# Minibinder mutations against a halobacterial carbon-nitrogen hydrolase family protein

The target is a carbon-nitrogen hydrolase family protein from Halobacteria.

Target sequence: MTPRVAACQFEPVVDSLDANYDRIETLTEQVNADLAVFPELCVTGYDLSVARKRATPVPGELTSPLIDIASRTDTELVVGLPERDGDALYNVFVLVDGSGVQATYRKRYPWGDEPSVFDTGTGPVVADTSVGRIGFLLCYDLNFPELALEYAERDCDVLAVGAAWRTSFRGDWRLLLRSRALDGPCYTIGANHVGDQRGREHAGESLVAGPKGEVLVETGTASDAAVTTVDSSELDAAMERNPVRETRQELSSE

Starting binder sequence: MPDDLSPEDREFLEDLQQHLMNALDVVYYFEDFVEDGEPLTPRSARKFARAFRDQLYYALAVIYSYLNGDPPPSFYDYYERRRR

Modelled complex:
Amino acid sequence: MTPRVAACQFEPVVDSLDANYDRIETLTEQVNADLAVFPELCVTGYDLSVARKRATPVPGELTSPLIDIASRTDTELVVGLPERDGDALYNVFVLVDGSGVQATYRKRYPWGDEPSVFDTGTGPVVADTSVGRIGFLLCYDLNFPELALEYAERDCDVLAVGAAWRTSFRGDWRLLLRSRALDGPCYTIGANHVGDQRGREHAGESLVAGPKGEVLVETGTASDAAVTTVDSSELDAAMERNPVRETRQELSSE
Amino acid sequence: MPDDLSPEDREFLEDLQQHLMNALDVVYYFEDFVEDGEPLTPRSARKFARAFRDQLYYALAVIYSYLNGDPPPSFYDYYERRRR
Repeated sequence: MTPRVAACQFEPVVDSLDANYDRIETLTEQVNADLAVFPELCVTGYDLSVARKRATPVPGELTSPLIDIASRTDTELVVGLPERDGDALYNVFVLVDGSGVQATYRKRYPWGDEPSVFDTGTGPVVADTSVGRIGFLLCYDLNFPELALEYAERDCDVLAVGAAWRTSFRGDWRLLLRSRALDGPCYTIGANHVGDQRGREHAGESLVAGPKGEVLVETGTASDAAVTTVDSSELDAAMERNPVRETRQELSSE
Repeated sequence: MPDDLSPEDREFLEDLQQHLMNALDVVYYFEDFVEDGEPLTPRSARKFARAFRDQLYYALAVIYSYLNGDPPPSFYDYYERRRR
């Protein structure tokens, strides 16, 4: 039995949490996957003032509805939302199932104006899931190949990537997801915003890339999802074909 | 006055514009922060100041590279030299 993964995309309604949770649940039900990945800050929409005002502890008010959705759908969810920890604010990916929050990853490389609101995470986060060992990247993190190498060193099978990636950089989105899949080798699951959020146009084009850098499935520019399987024999074949992990290990022991 | 920009000039102006727009966005988020009545602490003040400074530095770096053809110095080194 090969587990199913989904890259889900939609246009969040800024500051309309109930509408965004409804979209998350609808897409989760439609894909009927074992694990579904949703975009960066999709619970609040991409607005840094709204993110600051809505941020809560994790676990907390923003994660409770996600746990309920995960329980009702028997699906693991990776979802973007803002976290508050004392005076600090973080842009996070949370992994949830029906029993609770299983992992929280804090974005390490804020883009543009994001540092005015968000603090940064300090390291990689890895979790074991129904689809394998998973790592996390958020948006601008994707631009930093050393992060994918950290996850390869931790034997990740899958990288969940959430973003609010602008249309003007759509070429980079696709290129980098494929490149990070080769870096592992691993699967990358890229989930992006679609539509326009207060003048910010997002590319959509969510996709899953396989361990040979191939695009396995992809979406267009509308609310949608792309679904495929994670296959351990494909991971094994990719590692035999391109033994980058072994080569790096041998060179680093000098 | 040319009707069209070279690809190199267009890229330069677009990069510069993006960093200036980011800097302006930091000001807007600061204004929202103040209007919402959030307490301005040394921590929050540093976050706004640092974000604004970095975008201005990136704008200066883009200008430096365009004018000189060389990679820019680090912001700290560049700024400290000019203060002497």

Every structure and outcome here is a computational prediction, and no binding has been measured.

## p.Tyr29Asp and p.Tyr78Phe

Binder Tyr29, on helix 1, rests against target Leu48, Ser49 and Asp113, while binder Tyr78, on helix 3, has no lasting target contact. What happens when they become aspartate and phenylalanine?

The pair is expected to reduce affinity sharply, and the starting design remains the current lead. No reliable complex emerges. Repulsion between Asp29 and target Asp113 is plausible, though neither mutation is tested alone.

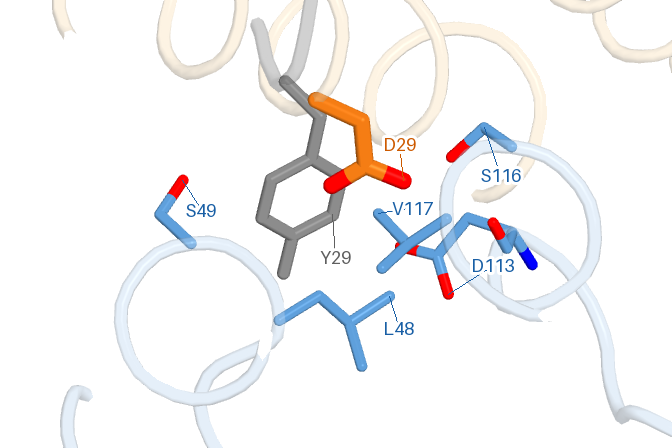
p.Tyr29Asp overlaid on the earlier pose, with the old side chain gray, the new one orange, and target residues including Leu48, Ser49 and Asp113 blue. Only one of the repeated predictions is pictured each time, with dashes for its possible hydrogen bonds; the text goes by what most predictions agree on, which may be fewer bonds.

## p.Tyr29Arg and p.Asp36Met

Binder Asp36, on helix 1, forms a salt bridge with target Arg52. How does methionine fare there, with arginine replacing Tyr29 beside target Asp113?

This candidate is expected to hurt badly and cannot be placed on the target with confidence. Methionine gives up the salt bridge, and arginine may fit poorly beside target Leu48.

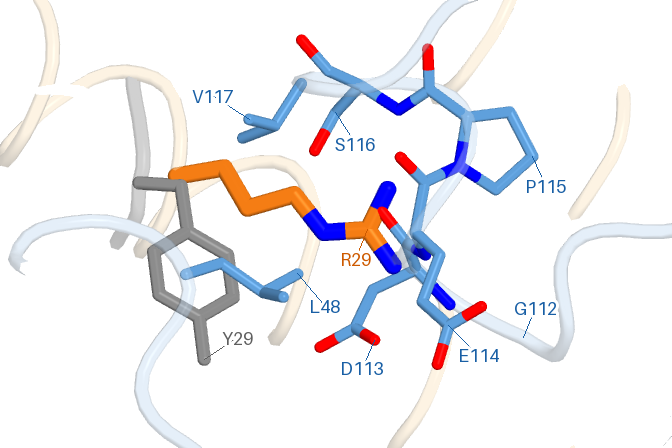
p.Tyr29Arg superimposed on the earlier pose, near target Leu48, Asp113 and Ser116.

## p.Tyr29Arg, p.Asp36Glu and p.Lys47Asn

Binder Lys47, on helix 2, touches target Ser116 and Val117, hydrogen-bonds to the Val117 backbone and pairs with Asp119. What if it becomes asparagine, alongside arginine for Tyr29 and glutamate for Asp36?

Affinity is expected to be greatly reduced, and the binding mode is uncertain. Short, neutral asparagine cannot replace the lysine's salt bridge, but any of these mutations could contribute.

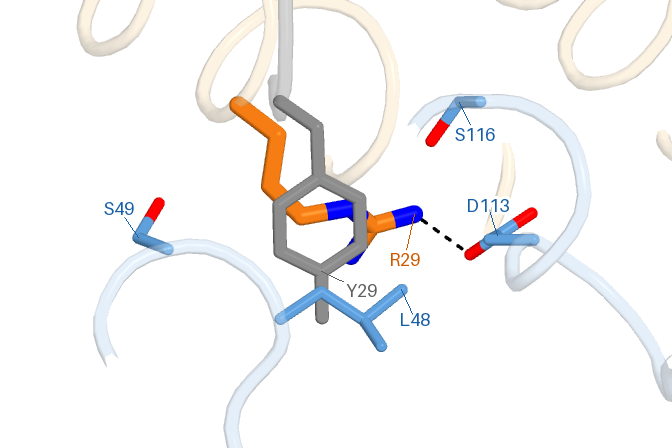
p.Tyr29Arg with target Leu48, Ser49, Asp113 and Ser116.

## p.Tyr29Trp

What does a larger aromatic side chain do where binder Tyr29 meets target Leu48, Ser49 and Asp113?

Tryptophan alone is expected to hurt severely, leaving no dependable pose. Aromatic character is evidently not enough here, and the double ring may be too bulky.

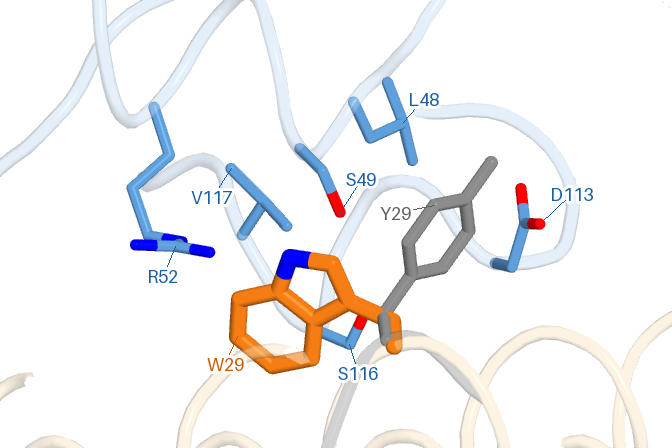
p.Tyr29Trp overlaid on the earlier pose, beside target Leu48, Ser49 and Asp113.

## p.Asp36Trp and p.Gln55Leu

Binder Gln55, on helix 2, lies against target Gly112 and hydrogen-bonds to its backbone. What follows if leucine replaces it and tryptophan replaces Asp36, the partner of target Arg52?

Together they are expected to reduce affinity steeply, so the starting design is still the current lead. The model finds no convincing arrangement, perhaps because both the salt bridge and the backbone hydrogen bond are sacrificed.

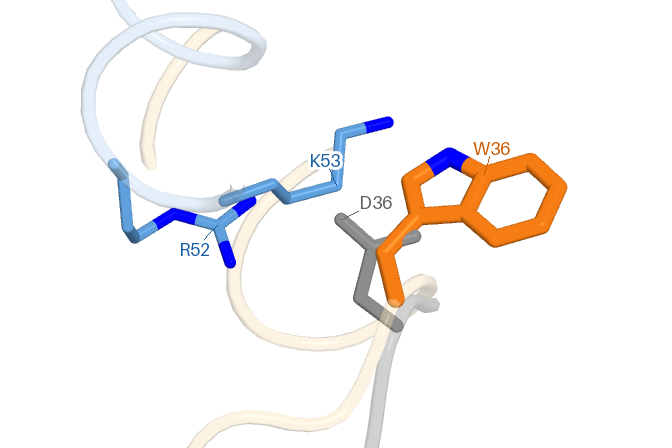
p.Asp36Trp superimposed on the earlier pose, with target Arg52 and Lys53.

## p.Asp15Met and p.Met21Gln

Neither Asp15 nor Met21, on binder helix 1, touches the target consistently. What comes of changing them to methionine and glutamine?

The pair is expected to enhance affinity, and this candidate becomes the current lead. Neither new residue settles against the target, although binder Phe75 gains contact with target Tyr140. Contacts at the mutated positions do not explain the gain.

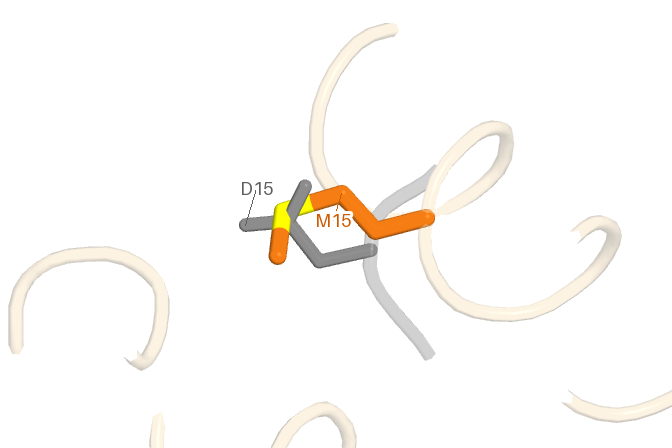
p.Asp15Met, with no target residue near enough to show.

## p.Asp36Glu

In the current lead, Asp36 pairs with target Arg52 and leans on Lys53. How does the same charge fare on a longer side chain?

It is expected to hurt considerably and is dropped. Yet Glu36 forms salt bridges with target Arg52 and Lys53, and binder Tyr76 gains a hydrogen bond to target Glu146. Binder Asp32 loses its packing against target Ser49, so the extra length may shift the helix, but the contacts hardly explain so large a loss.

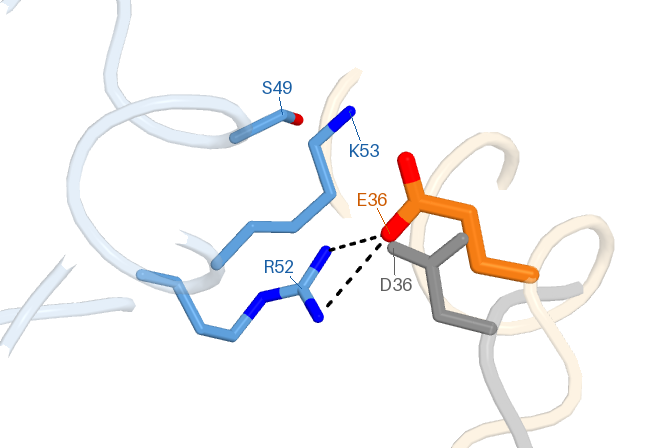
p.Asp36Glu with target Ser49, Arg52 and Lys53.

## p.Gln18Asp and p.Phe33Trp

On binder helix 1, Gln18 hydrogen-bonds to target Arg166, and Phe33 lies against target Arg52. What do aspartate and tryptophan do in their places?

Predicted affinity is essentially unchanged, and the current lead stays. Asp18 forms a salt bridge with target Arg166 and a hydrogen bond to Ser168, while Trp33 keeps the Arg52 contact. Binder His19 gains packing against target Trp111, but binder Lys47 and Ala51 lose theirs against target Val117 and Pro115, respectively. Gains and losses may cancel.

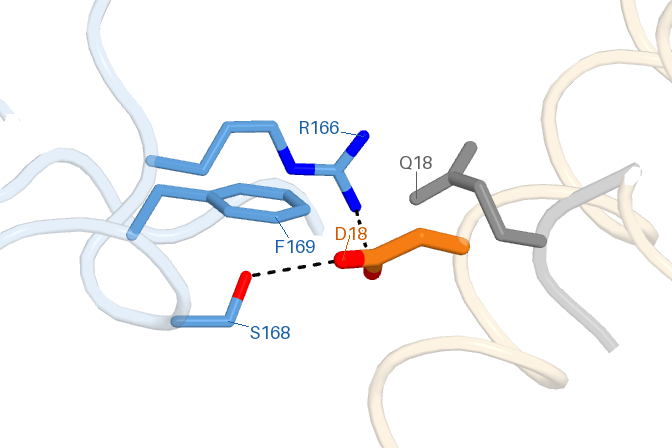
p.Gln18Asp with target Arg166, Ser168 and Phe169.

## p.Asp32Asn and p.Asp36Ser

Binder Asp32, on helix 1, touches and hydrogen-bonds to target Ser49, a turn away from the salt bridge between Asp36 and target Arg52. What if both acids give way to neutral residues, asparagine and serine?

This is expected to reduce affinity greatly, and neither mutation is kept. Asn32 preserves the Ser49 contacts and binder Tyr28 reaches target Arg198, but Ser36 only grazes Arg52. The missing salt bridge is a likely contributor, though it is not isolated here.

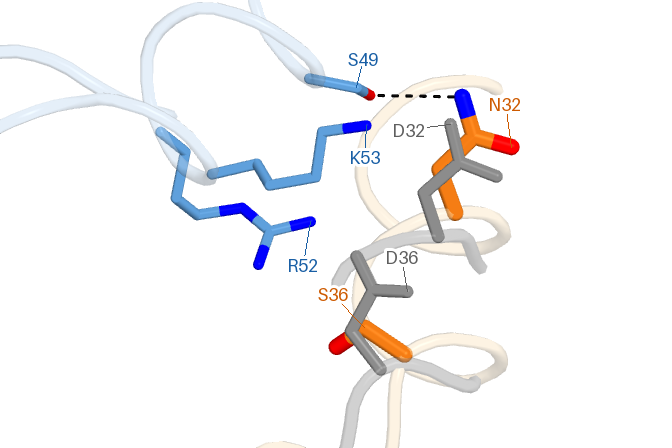
p.Asp32Asn and p.Asp36Ser with target Ser49, Arg52 and Lys53.

## p.Phe33Tyr, p.Phe48Tyr and p.Gln55Leu

Binder Phe33 contacts target Arg52, while on helix 2, Phe48 meets target Ser116 and Gln55 bonds to the target's Gly112 backbone. How does the binder fare with both rings changed to tyrosine and the glutamine to leucine?

The combination is expected to hurt and is set aside. The tyrosines keep the same partners. Leu55 sits against target Gly112 and Asp113 but cannot make the hydrogen bond. That loss, or the cost of accommodating new hydroxyl groups, could be responsible.

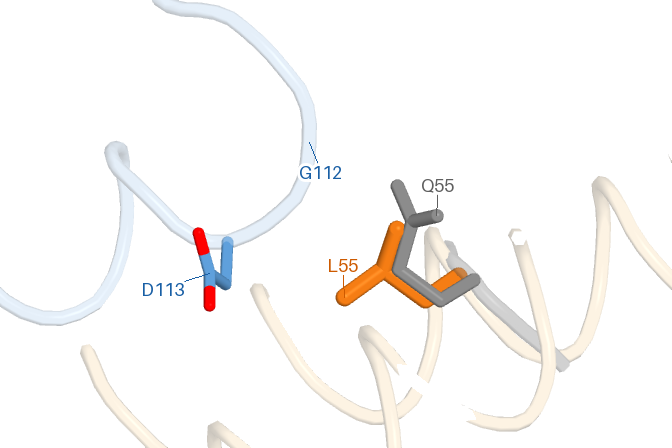
p.Gln55Leu with target Gly112 and Asp113.

## p.Gln18Ile

What happens when binder Gln18, hydrogen-bonded to target Arg166, becomes a nonpolar isoleucine?

This mutation is expected to enhance affinity and joins the current lead. Ile18 nestles against target Arg166 and Phe169, and the Met15 introduced earlier now reaches Phe169 too. Binder Asp25 trades its packing against target Asp113 for a salt bridge with target Arg198. Covering the aromatic ring and the arginine's aliphatic stem probably outweighs the lost hydrogen bond.

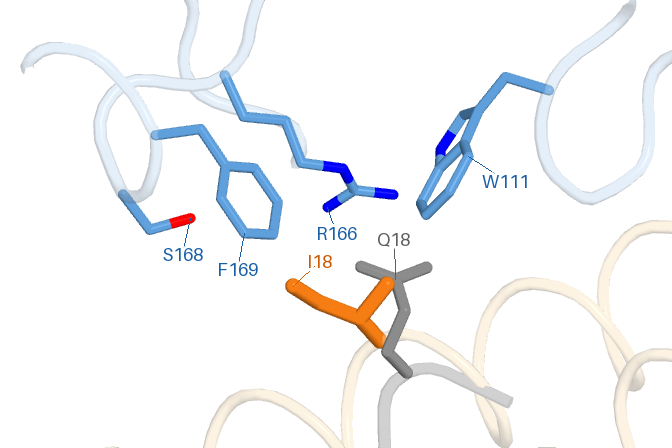
p.Gln18Ile with target Trp111, Arg166, Ser168 and Phe169.

## p.Tyr29Arg, p.Lys47Phe and p.Phe48Trp

Binder Tyr29 now also touches and hydrogen-bonds to target Arg198. Binder Lys47 and Phe48 both meet target Ser116, and the lysine holds the Val117 backbone and Asp119. What do arginine, phenylalanine and tryptophan do at these respective positions?

They are expected to hurt severely and are discarded. No trustworthy complex is predicted. Phenylalanine cannot make the lysine's polar bonds, and Arg29 may repel target Arg198, but the effects cannot be separated.

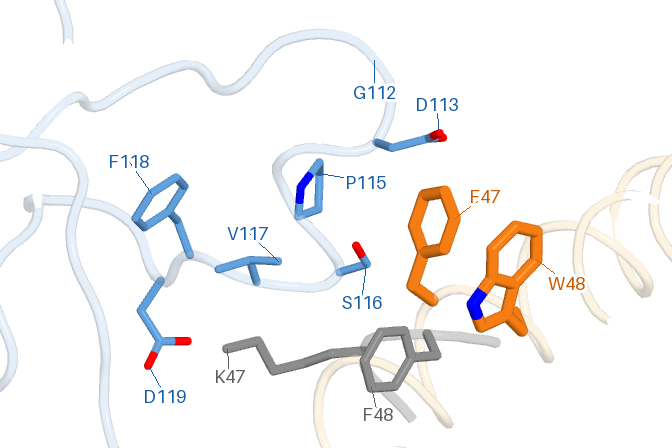
p.Lys47Phe and p.Phe48Trp near target Ser116, Val117 and Asp119.

## p.His19Tyr, p.Tyr29Asn and p.Asp32Ala

On binder helix 1, His19 brushes target Trp111, Tyr29 contacts target Leu48, Ser49, Asp113 and Arg198, and Asp32 bonds to target Ser49. What if they become tyrosine, asparagine and alanine?

The set is expected to help, and all three mutations enter the current lead. Asn29 hydrogen-bonds to target Asp113 and Ser116 and rests on Val117. Tyr19 only skims target Trp111, Ala32 lightly touches target Ser49 and Arg52, and binder Asp25 regains contact with Asp113. A compact, neutral amide may suit position 29 better than a charge or a large ring, although no candidate tests it alone.

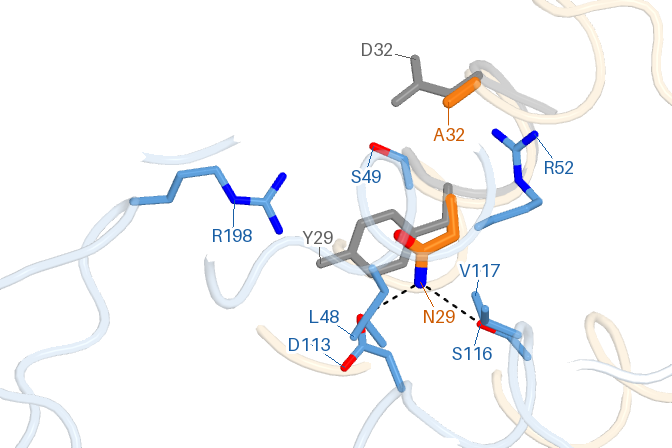
p.Tyr29Asn and p.Asp32Ala near target Ser49, Asp113, Ser116 and Val117.

## p.Arg46Asp

Binder Arg46, on helix 2, has no persistent partner on the target. What does reversing its charge do?

Affinity is expected to stay about the same, and the current lead keeps arginine. Asp46 finds no regular partner either, which probably explains the indifference.

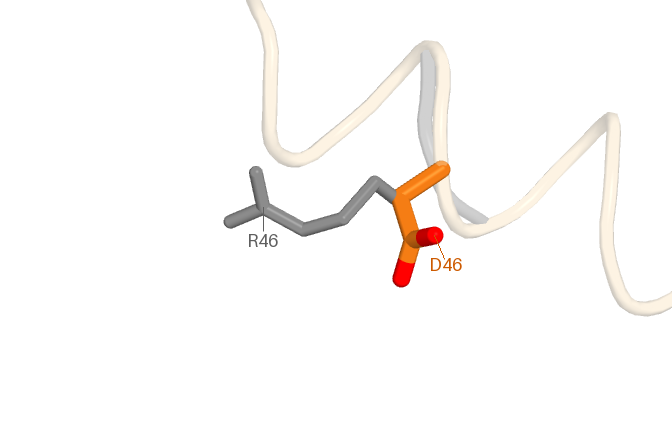
p.Arg46Asp, with no target residue close enough to appear.

## p.Val26Asp, p.Lys47Leu and p.Ala51Ile

Binder Val26, on helix 1, touches target Asp113 and Ser116. On helix 2, Lys47 engages target Ser116, Val117 and Asp119, and Ala51 fits against target Pro115 and Ser116. How do aspartate, leucine and isoleucine fare in their places?

They are expected to reduce affinity drastically and are not adopted. The binder's placement becomes uncertain. Asp26 may repel target Asp113, Leu47 cannot form the lysine's polar bonds, and Ile51 may crowd the target loop.

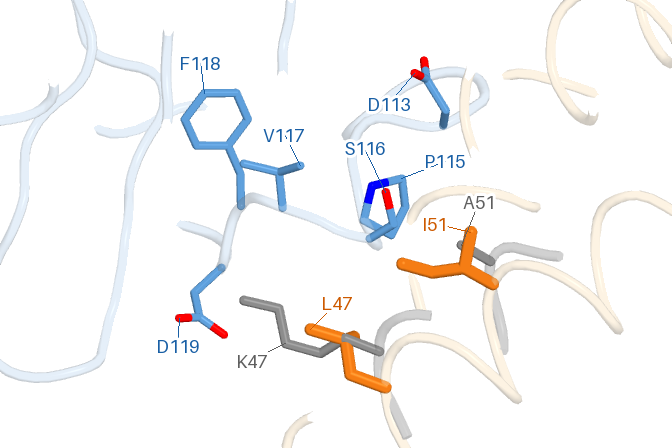
p.Lys47Leu and p.Ala51Ile overlaid on the earlier pose, near target Pro115, Ser116, Val117 and Asp119.

## The resulting design

The best design overall carries p.Asp15Met, p.Gln18Ile, p.His19Tyr, p.Met21Gln, p.Tyr29Asn and p.Asp32Ala. Together these are expected to enhance affinity greatly over the start, and the interface is modelled with confidence.

Final binder sequence: MPDDLSPEDREFLEMLQIYLQNALDVVYNFEAFVEDGEPLTPRSARKFARAFRDQLYYALAVIYSYLNGDPPPSFYDYYERRRR

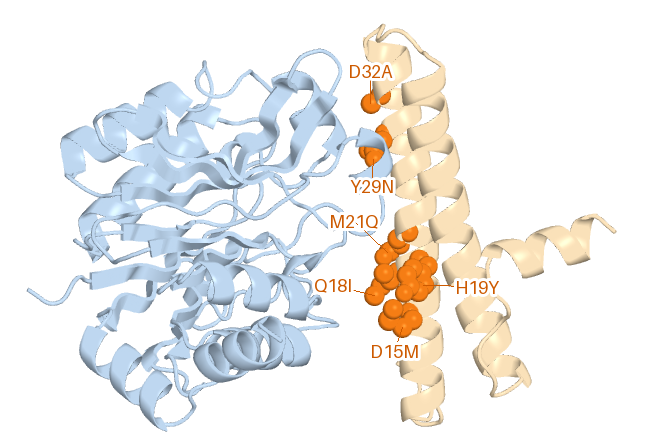
The whole final complex, with the target pale blue, the binder pale orange and side chains that differ from the start as orange spheres.

## What this target wants from a binder

Along the target's stretch from Gly112 to Asp119, the predictions favor close packing and well-placed polar groups. Binder Val26, Phe48 and Ala51 surround target Ser116, Asn29 and Gln55 supply neutral hydrogen bonds, and Arg43 and Lys47 offer positive charge to target Asp119.

At target Arg52, they favor a short acid at binder position 36, supported by Phe33 and Glu38. Near target Arg166 and Phe169, they favor nonpolar cover from binder Ile18 and Met15. Binder Asn22 adds a hydrogen bond to Arg166, and Asp25 pairs with target Arg198 and Arg200, though neither binder position is varied.

The predictions argue against tryptophan at binder position 29 and even the conservative glutamate at 36. On the weaker evidence of combined mutations, they also discourage a charge at 29, a neutral residue at 36, leucine at 55 and replacing Lys47. An added salt bridge does not by itself promise higher predicted affinity, because side-chain length and fit appear to matter as well.